# Fitting a helical minibinder to a DUF4406 domain

A protein surface that mixes greasy and charged groups sets a binder two tasks: it must cover the nonpolar side chains without stranding polar groups away from water. The site on this DUF4406 domain-containing protein from Collinsella posed that problem. Target Leu92, Trp97, Phe100 and Val104 lay among the charged Lys90, Arg95 and Glu99, along a strand and the helix that follows it.

Target sequence: MNLYIIGPVTGKPGLNREAFAEARAELVAAGYNARIPHDFIPEDAAHEQAMRMSLHNMLDNADGVALLDGWIGSEGALTEYEVARACGIKMLDVRSWVEFAKAVR

Starting binder sequence: MSDLERAVDFFQIALDELEDPDARRAFERFVAAGSGPEAQEFFRKAVDPEAGVEFLRRHFPAFTEASLERLLERARSR

In silico complex, binder last:
């Protein structure tokens, strides 16, 4: 099951890489495949370019979206959330994904 | 559809049926905490929509009978 992690990137120290990487590690340990925007979106991408790349990857590849802490405060993450909701893509916070995987195994 | 996918789908539909934002947040926190015996029972029950609805009726009064009926219908049609 392929998960795409969304959350605040811009305005965070190190583009929030540590928080995204930790969430990815937890989801991988739970048995998912997980991707973060930092793996394929250039750091110097314009906002609109980054959003296009993120949405394209999410729509093409994600079976579900994992919501990182603070995602509500991110304009980009809110856009991704609304698109995912409109497309019927499953969305849970990171912890809930982990707990569901543990419980149904 | 896998058991994981069924349980996640049931949870998502249940959240959609909760109109009160505080009730939705409380239900999300209950699942995210994950460690208590009630949360473990919910995860197991959520695989079967009928069992999941019975659990919610017993444990979450924020779900009205009408909301539980809509949840069950939606989860069965998946």
């Amino acid at each position: 099951m392929n998960l795409y992690i969304i959350g605040p990137v811009t305005g965070k120290p190190g583009l929030n890489r540590e928080a995204f990487a930790e969430a990815r590690a937890e989801l991988v340990a739970a048995g998912y495949n997980a991707r973060i925007p930092h793996d394929f979106i250039p750091e110097d991408a314009a906002h609109e370019q980054a959003m296009r790349m993120s949405l394209h990857n999410m729509l093409d590849n994600a079976d579900g979206v994992a919501l990182l802490d603070g995602w509500i405060g991110s304009e980009g993450a809110l856009t991704e959330y609304e698109v995912a909701r409109a497309c019927g893509i499953k969305m849970l916070d990171v912890r809930s994904w982990v707990e569901f995987a543990k419980a149904v195994r | 559809m896998s058991d994981l996918e069924r349980a996640v789908d049931f949870f998502q539909i249940a959240l959609d049926e909760l109109e009160d934002p505080d009730a939705r947040r409380a239900f999300e926190r209950f699942v995210a905490a994950g460690s208590g015996p009630e949360a473990q029972e919910f995860f197991r029950k959520a695989v079967d929509p009928e069992a999941g609805v019975e659990f919610l009726r017993r444990h979450f009064p924020a779900f009205t009978e009408a909301s539980l009926e809509r949840l069950l219908e939606r989860a069965r049609s998946r």

The 78-residue binder approached with three helices. The first carried Leu4, Ala7, Val8, Phe11 and Gln12, the second Val31 and Ala32, and the third Phe43. A script chose the substitutions, and each trial was made from, and compared with, the best design so far, called the incumbent. No experiment underlies this account: both the structures and the binding outcomes are predictions.

## Trial 1: A32S

With A32S in the binder's second helix, computed binding went up. Alanine had rested against target Arg95, and serine did the same, while binder Leu4 picked up a contact with target Met1. A small hydroxyl group may suit the surroundings of a charged arginine, but no new hydrogen bond appeared, so that explanation is tentative. The Ser32 design became the incumbent.

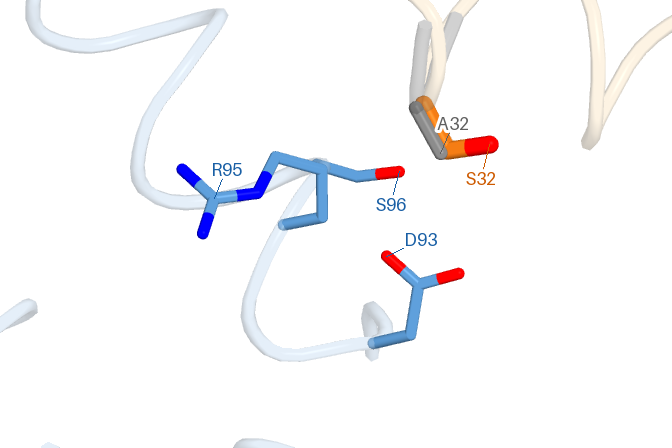
A32S beside target Asp93, Arg95 and Ser96, with the old side chain in gray, the new one in orange and target residues in blue, as in all the close-ups. Throughout, dashed lines are the polar contacts of just the one model drawn; only those that persist from model to model count as bonds in the text.

## Trial 2: E28M

E28M, also in the second helix, was expected to reduce affinity sharply. Binder Glu28 had only grazed target Ser96, yet the methionine variant could not be placed reliably on the target. So light a contact does not explain the loss, although removing a charge might have altered the local electrostatics. Glu28 stayed.

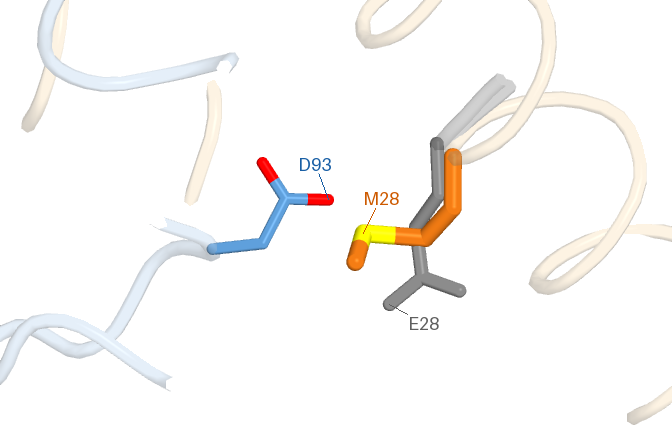
E28M shown with target Asp93.

## Trial 3: D9K

The first-helix substitution D9K came out far behind in the prediction. Binder Asp9 had formed a salt bridge with target Lys90, and after the change no dependable binding arrangement emerged. Reversing the charge would put one lysine near another, probably replacing attraction with repulsion. The aspartate was retained.

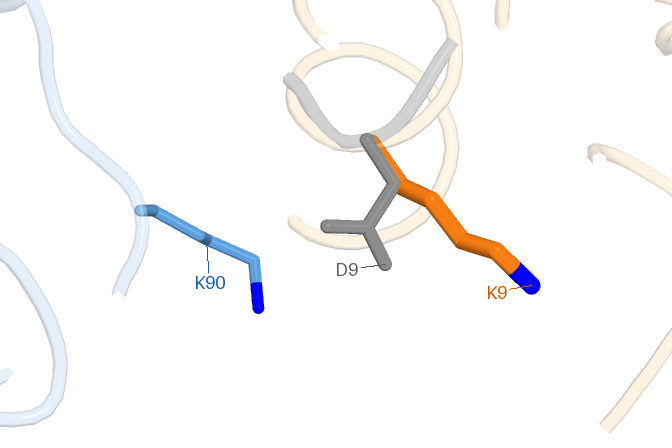
D9K near target Lys90, with the variant laid onto the earlier design's pose.

## Trial 4: F11T

Computed binding went down steeply with F11T. From the first helix, binder Phe11 had lain against target Leu92 and Phe100; with threonine, the complex became uncertain. Threonine is much shorter, partly polar and less comfortable in a helix, so it probably could not replace the broad nonpolar cover of the ring. The incumbent kept Phe11.

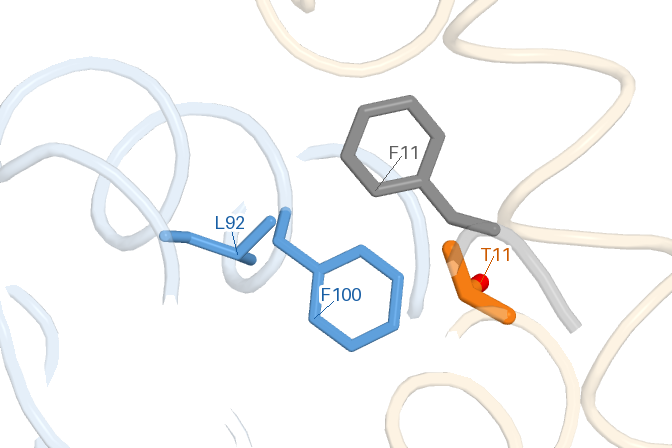
F11T with target Leu92 and Phe100.

## Trial 5: Q12R

Q12R was computed to be strongly unfavorable. Gln12, in the binder's first helix, had leaned on target Lys90 and Met91 and made a hydrogen bond to the Met91 backbone. The arginine variant had no trustworthy placement. Arginine can donate hydrogen bonds, but its greater length and its positive charge beside Lys90 may have been a poor match. Gln12 remained.

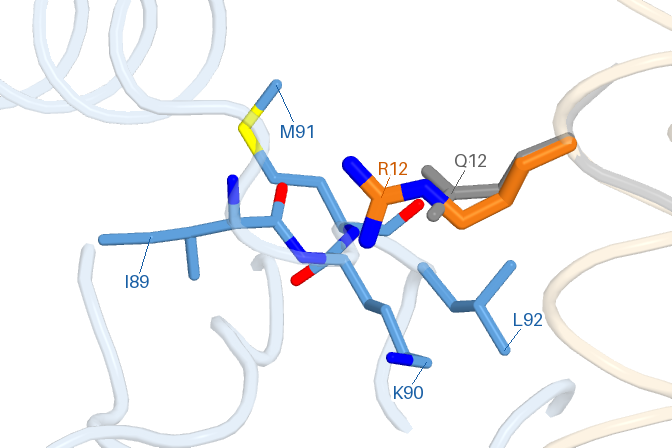
Q12R laid onto the earlier design's pose, beside target Ile89, Lys90, Met91 and Leu92.

## Trial 6: S32Q and Q40I

Together, S32Q and Q40I were expected to reduce affinity greatly. Binder Ser32 had met target Arg95, while Gln40, in the third helix, had just brushed target Ala103. The double variant's position was unresolved. A longer residue at 32 might have crowded the arginine, or isoleucine at 40 might have removed a useful polar group. Neither was tested alone, so the blame could not be divided, and both were dropped.

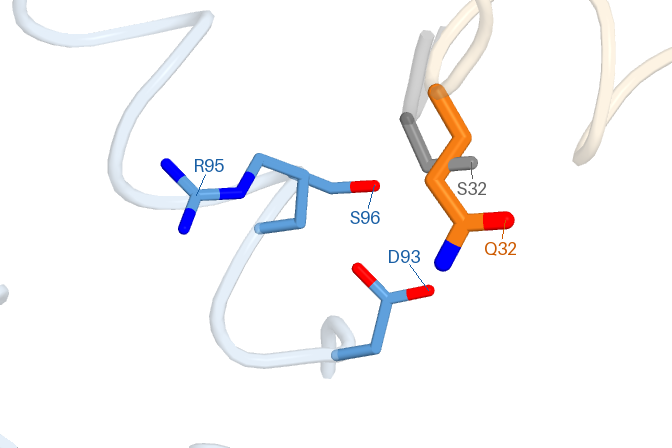
S32Q near target Asp93, Arg95 and Ser96, with the variant laid onto the earlier design's pose.

## Trial 7: Q12M

The Q12M variant finished far behind the incumbent in the prediction. Where binder Gln12 had contacted target Lys90 and hydrogen-bonded to the Met91 backbone, methionine left the docking in doubt. It is similar in size to glutamine but lacks the amide, which suggests that filling the space was not enough. The substitution was discarded.

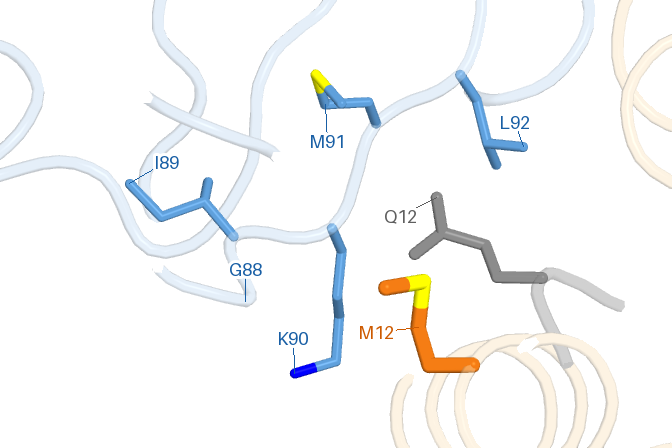
Q12M alongside target Gly88, Ile89, Lys90, Met91 and Leu92.

## Trial 8: D9N

With D9N, computed binding went down. Asparagine preserves the approximate shape of binder Asp9 but not the charge behind its salt bridge to target Lys90, and the variant could not be docked with confidence. The penalty was milder than for lysine, consistent with losing an attraction without adding a repulsion. Asp9 was kept.

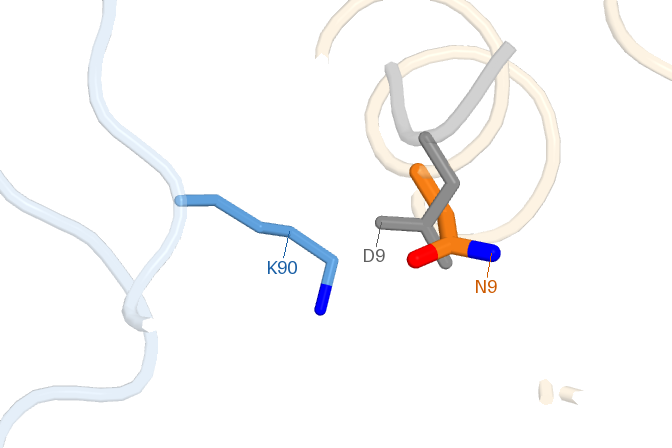
D9N next to target Lys90.

## Trial 9: Q12E

Q12E was expected to reduce affinity by a wide margin. Glutamate might seem a natural neighbor for target Lys90, but no reliable complex was obtained. Unlike binder Gln12, a charged glutamate cannot donate a hydrogen bond to a backbone carbonyl. Taken with arginine and methionine, this suggested that the contact with target Met91 depended on a neutral amide of the right reach. Glutamine stayed.

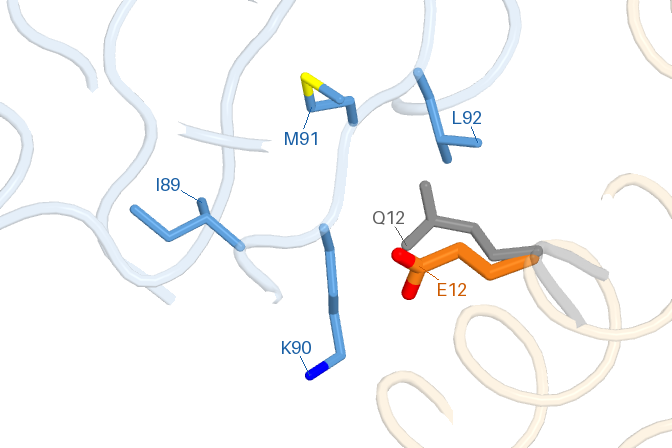
Q12E with target Ile89, Lys90, Met91 and Leu92, the variant laid onto the earlier design's pose.

## Trial 10: F43I

F43I, in the binder's third helix, came out ahead in the prediction. Isoleucine touched target Glu99, Phe100 and Ala103, just as phenylalanine had, while binder Leu4 lost its contact with target Met1. The smaller branched side chain may have sat more comfortably against the target helix, though the contacts alone do not account for the gain. The design with Ser32 and Ile43 became the incumbent.

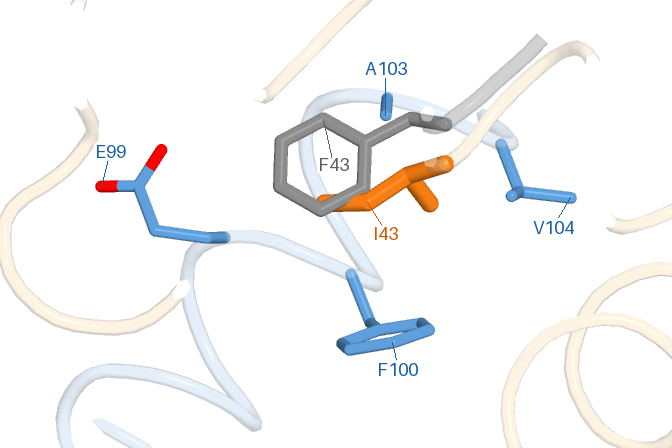
F43I facing target Glu99, Phe100, Ala103 and Val104.

## Trial 11: L4A

L4A proved highly unfavorable in the calculation. Near the start of the first helix, binder Leu4 had nestled against target Tyr32, Phe100 and Val104, whereas alanine scarcely reached them. Binder Asp3 gained a contact with target Val104, and binder Glu5 lost one with target Lys90. Shortening the side chain probably left this nonpolar patch poorly covered. Leu4 was retained.

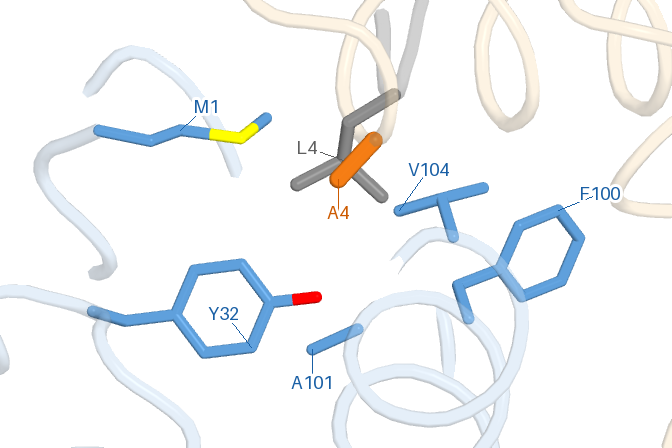
L4A among target Met1, Tyr32, Phe100, Ala101 and Val104.

## Trial 12: A7H

Computed binding dropped far below the incumbent's with A7H. The methyl group of binder Ala7, in the first helix, had sat against target Phe100. With histidine there, the binder had no well-defined position. A bulky, polar ring probably could not be accommodated where the helix came so close to the target. Ala7 stayed.

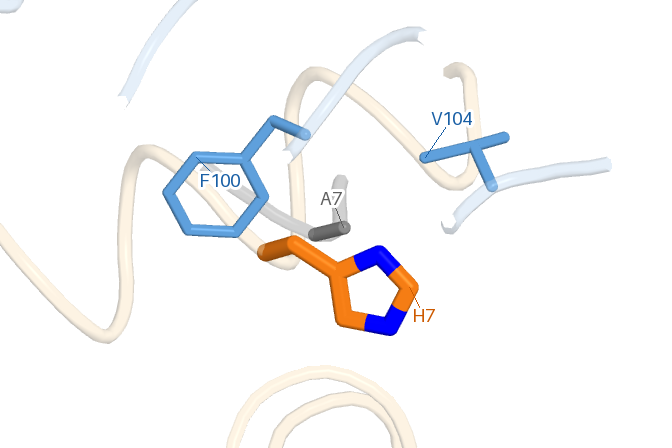
A7H near target Phe100 and Val104.

## Trial 13: A7K and I43F

The combination of A7K and I43F fell far behind in the prediction. Binder Ala7 and Ile43 had both touched target Phe100, with Ile43 also meeting Glu99 and Ala103; the variant gave no credible complex. Restoring Phe43 undid an earlier gain, and lysine may have added a size and charge mismatch, but its own effect was not isolated. Neither substitution was carried forward.

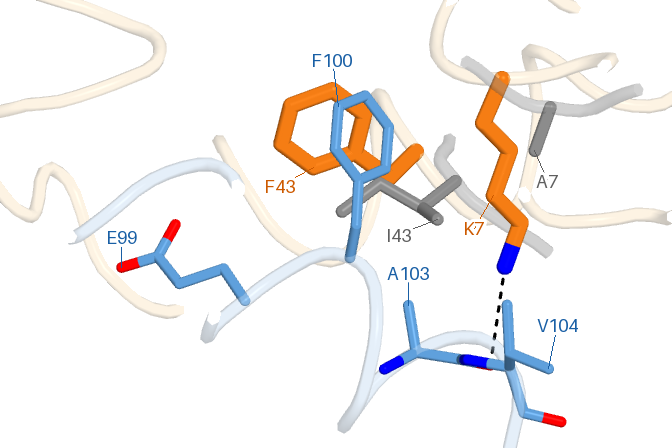
I43F and A7K with target Glu99, Phe100, Ala103 and Val104.

## Trial 14: D3N

D3N left computed binding essentially unchanged. Aspartate and asparagine at this first-helix position both made only glancing contact with target Val104. The same exchange had been costly at binder position 9, where there was a salt bridge to lose; here the charge apparently contributed little. The incumbent kept Asp3.

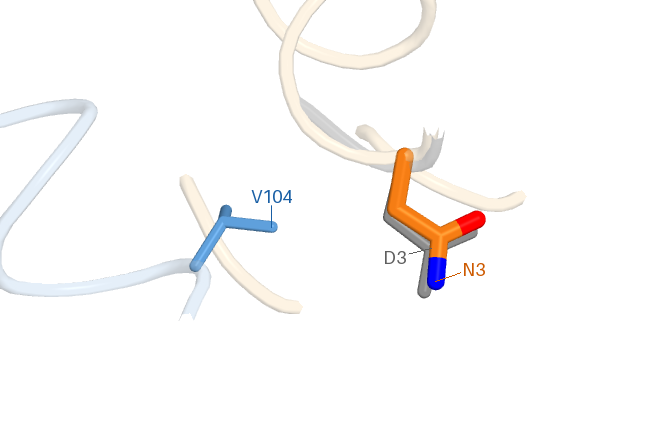
D3N beside target Val104.

## Trial 15: A7V

A7V was expected to reduce affinity substantially. Valine still contacted target Phe100, as alanine had, and binder Leu4 regained its contact with target Met1, so no lost contact explained the result. Valine's extra bulk may have strained a close fit, and its branching is less suited to a helix. Together with histidine, it pointed to a position with little spare room. Alanine remained.

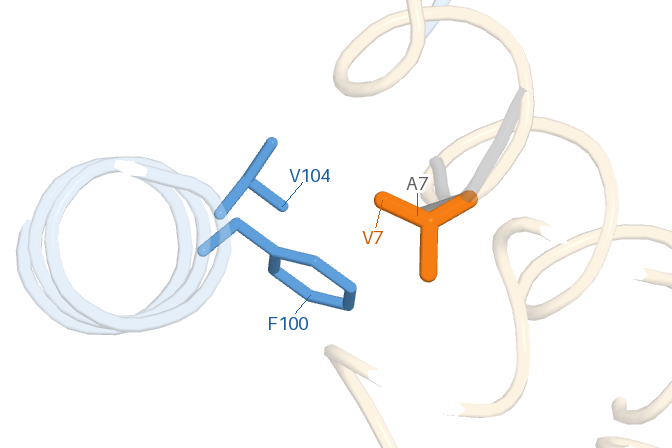
A7V shown with target Phe100 and Val104.

## Trial 16: V8R

For V8R, computed binding went down heavily. Binder Val8 had reached from the first helix to target Lys90, Leu92, Trp97 and Phe100, whereas the arginine variant lacked a convincing binding geometry. A long cationic side chain would probably be both crowded and poorly solvated in this largely nonpolar spot beside a lysine. Val8 was kept.

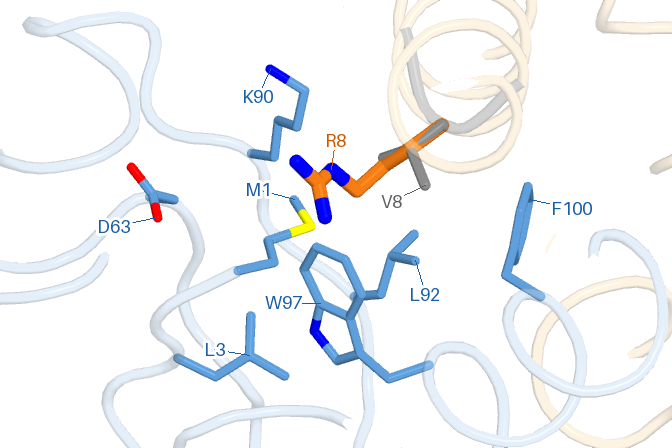
V8R laid onto the earlier design's pose, amid target Met1, Leu3, Asp63, Lys90, Leu92, Trp97 and Phe100.

## Trial 17: M1R and A33G

M1R and A33G, made together, were expected to enhance affinity. Neither binder position 1, in the terminal loop, nor position 33, in the second helix, held a persistent contact with the target before or after. The contacts therefore offered no explanation. An indirect effect on the binder's shape or charge was possible, but neither substitution could be credited alone. Both entered the incumbent.

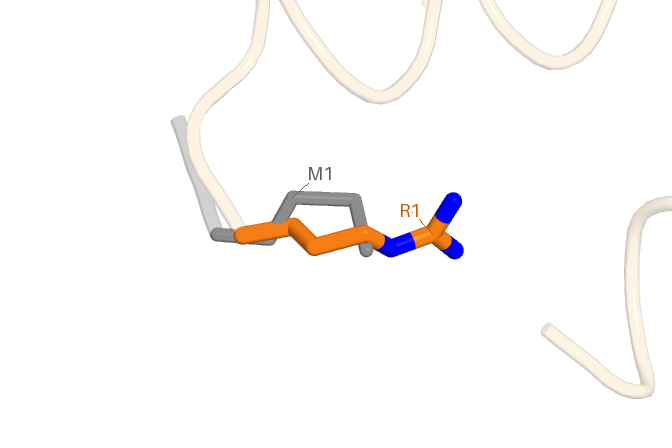
M1R, with no target residue close enough to be drawn.

## The resulting design

The best design overall carried M1R, A32S, A33G and F43I. It came out far ahead of the start in the prediction, with a confidently modelled interface.

Final binder sequence: RSDLERAVDFFQIALDELEDPDARRAFERFVSGGSGPEAQEFIRKAVDPEAGVEFLRRHFPAFTEASLERLLERARSR

In that model, binder Gln40 hydrogen-bonded to target Glu99 and to the backbone of Glu99 and Ala103. Binder Arg44 rested against target Ala103, and binder Val47 against target Val104. Binder Arg78 lay near target Lys90, a potentially repulsive pairing that no trial examined.

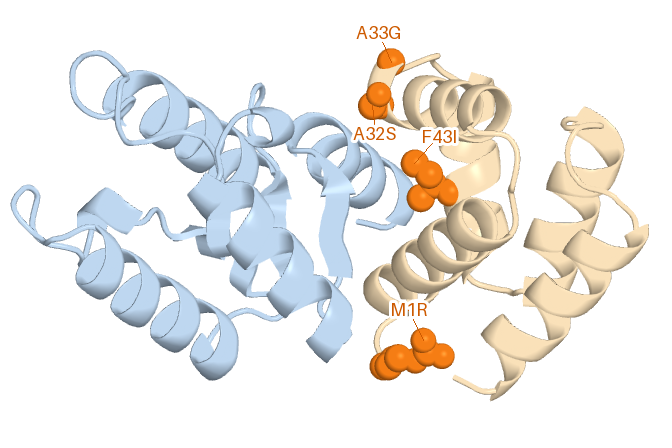
The whole final complex, with the target in pale blue, the binder in pale orange and side chains that differ from the start as orange spheres.

## What this target wants from a binder

The predictions favor a closely fitted nonpolar face around target Phe100. On the binder, that means a substantial hydrophobic side chain at Leu4, a small one at Ala7, a compact one at Val8 and a broad ring at Phe11. Isoleucine is preferred to phenylalanine at 43, and Val31 also touches this patch, though it was never varied.

Around that face, the predictions favor specific polar partners: a negative charge at binder position 9 for target Lys90, a glutamine amide at 12 for the target Met91 backbone, and serine over alanine at 32 beside target Arg95. Glu28 is worth retaining despite its light contact, as is Gln40 on less direct evidence. The changes to avoid are shrinking binder positions 4 or 11, enlarging 7, putting arginine at 8, removing the charge at 9 and replacing the amide at 12.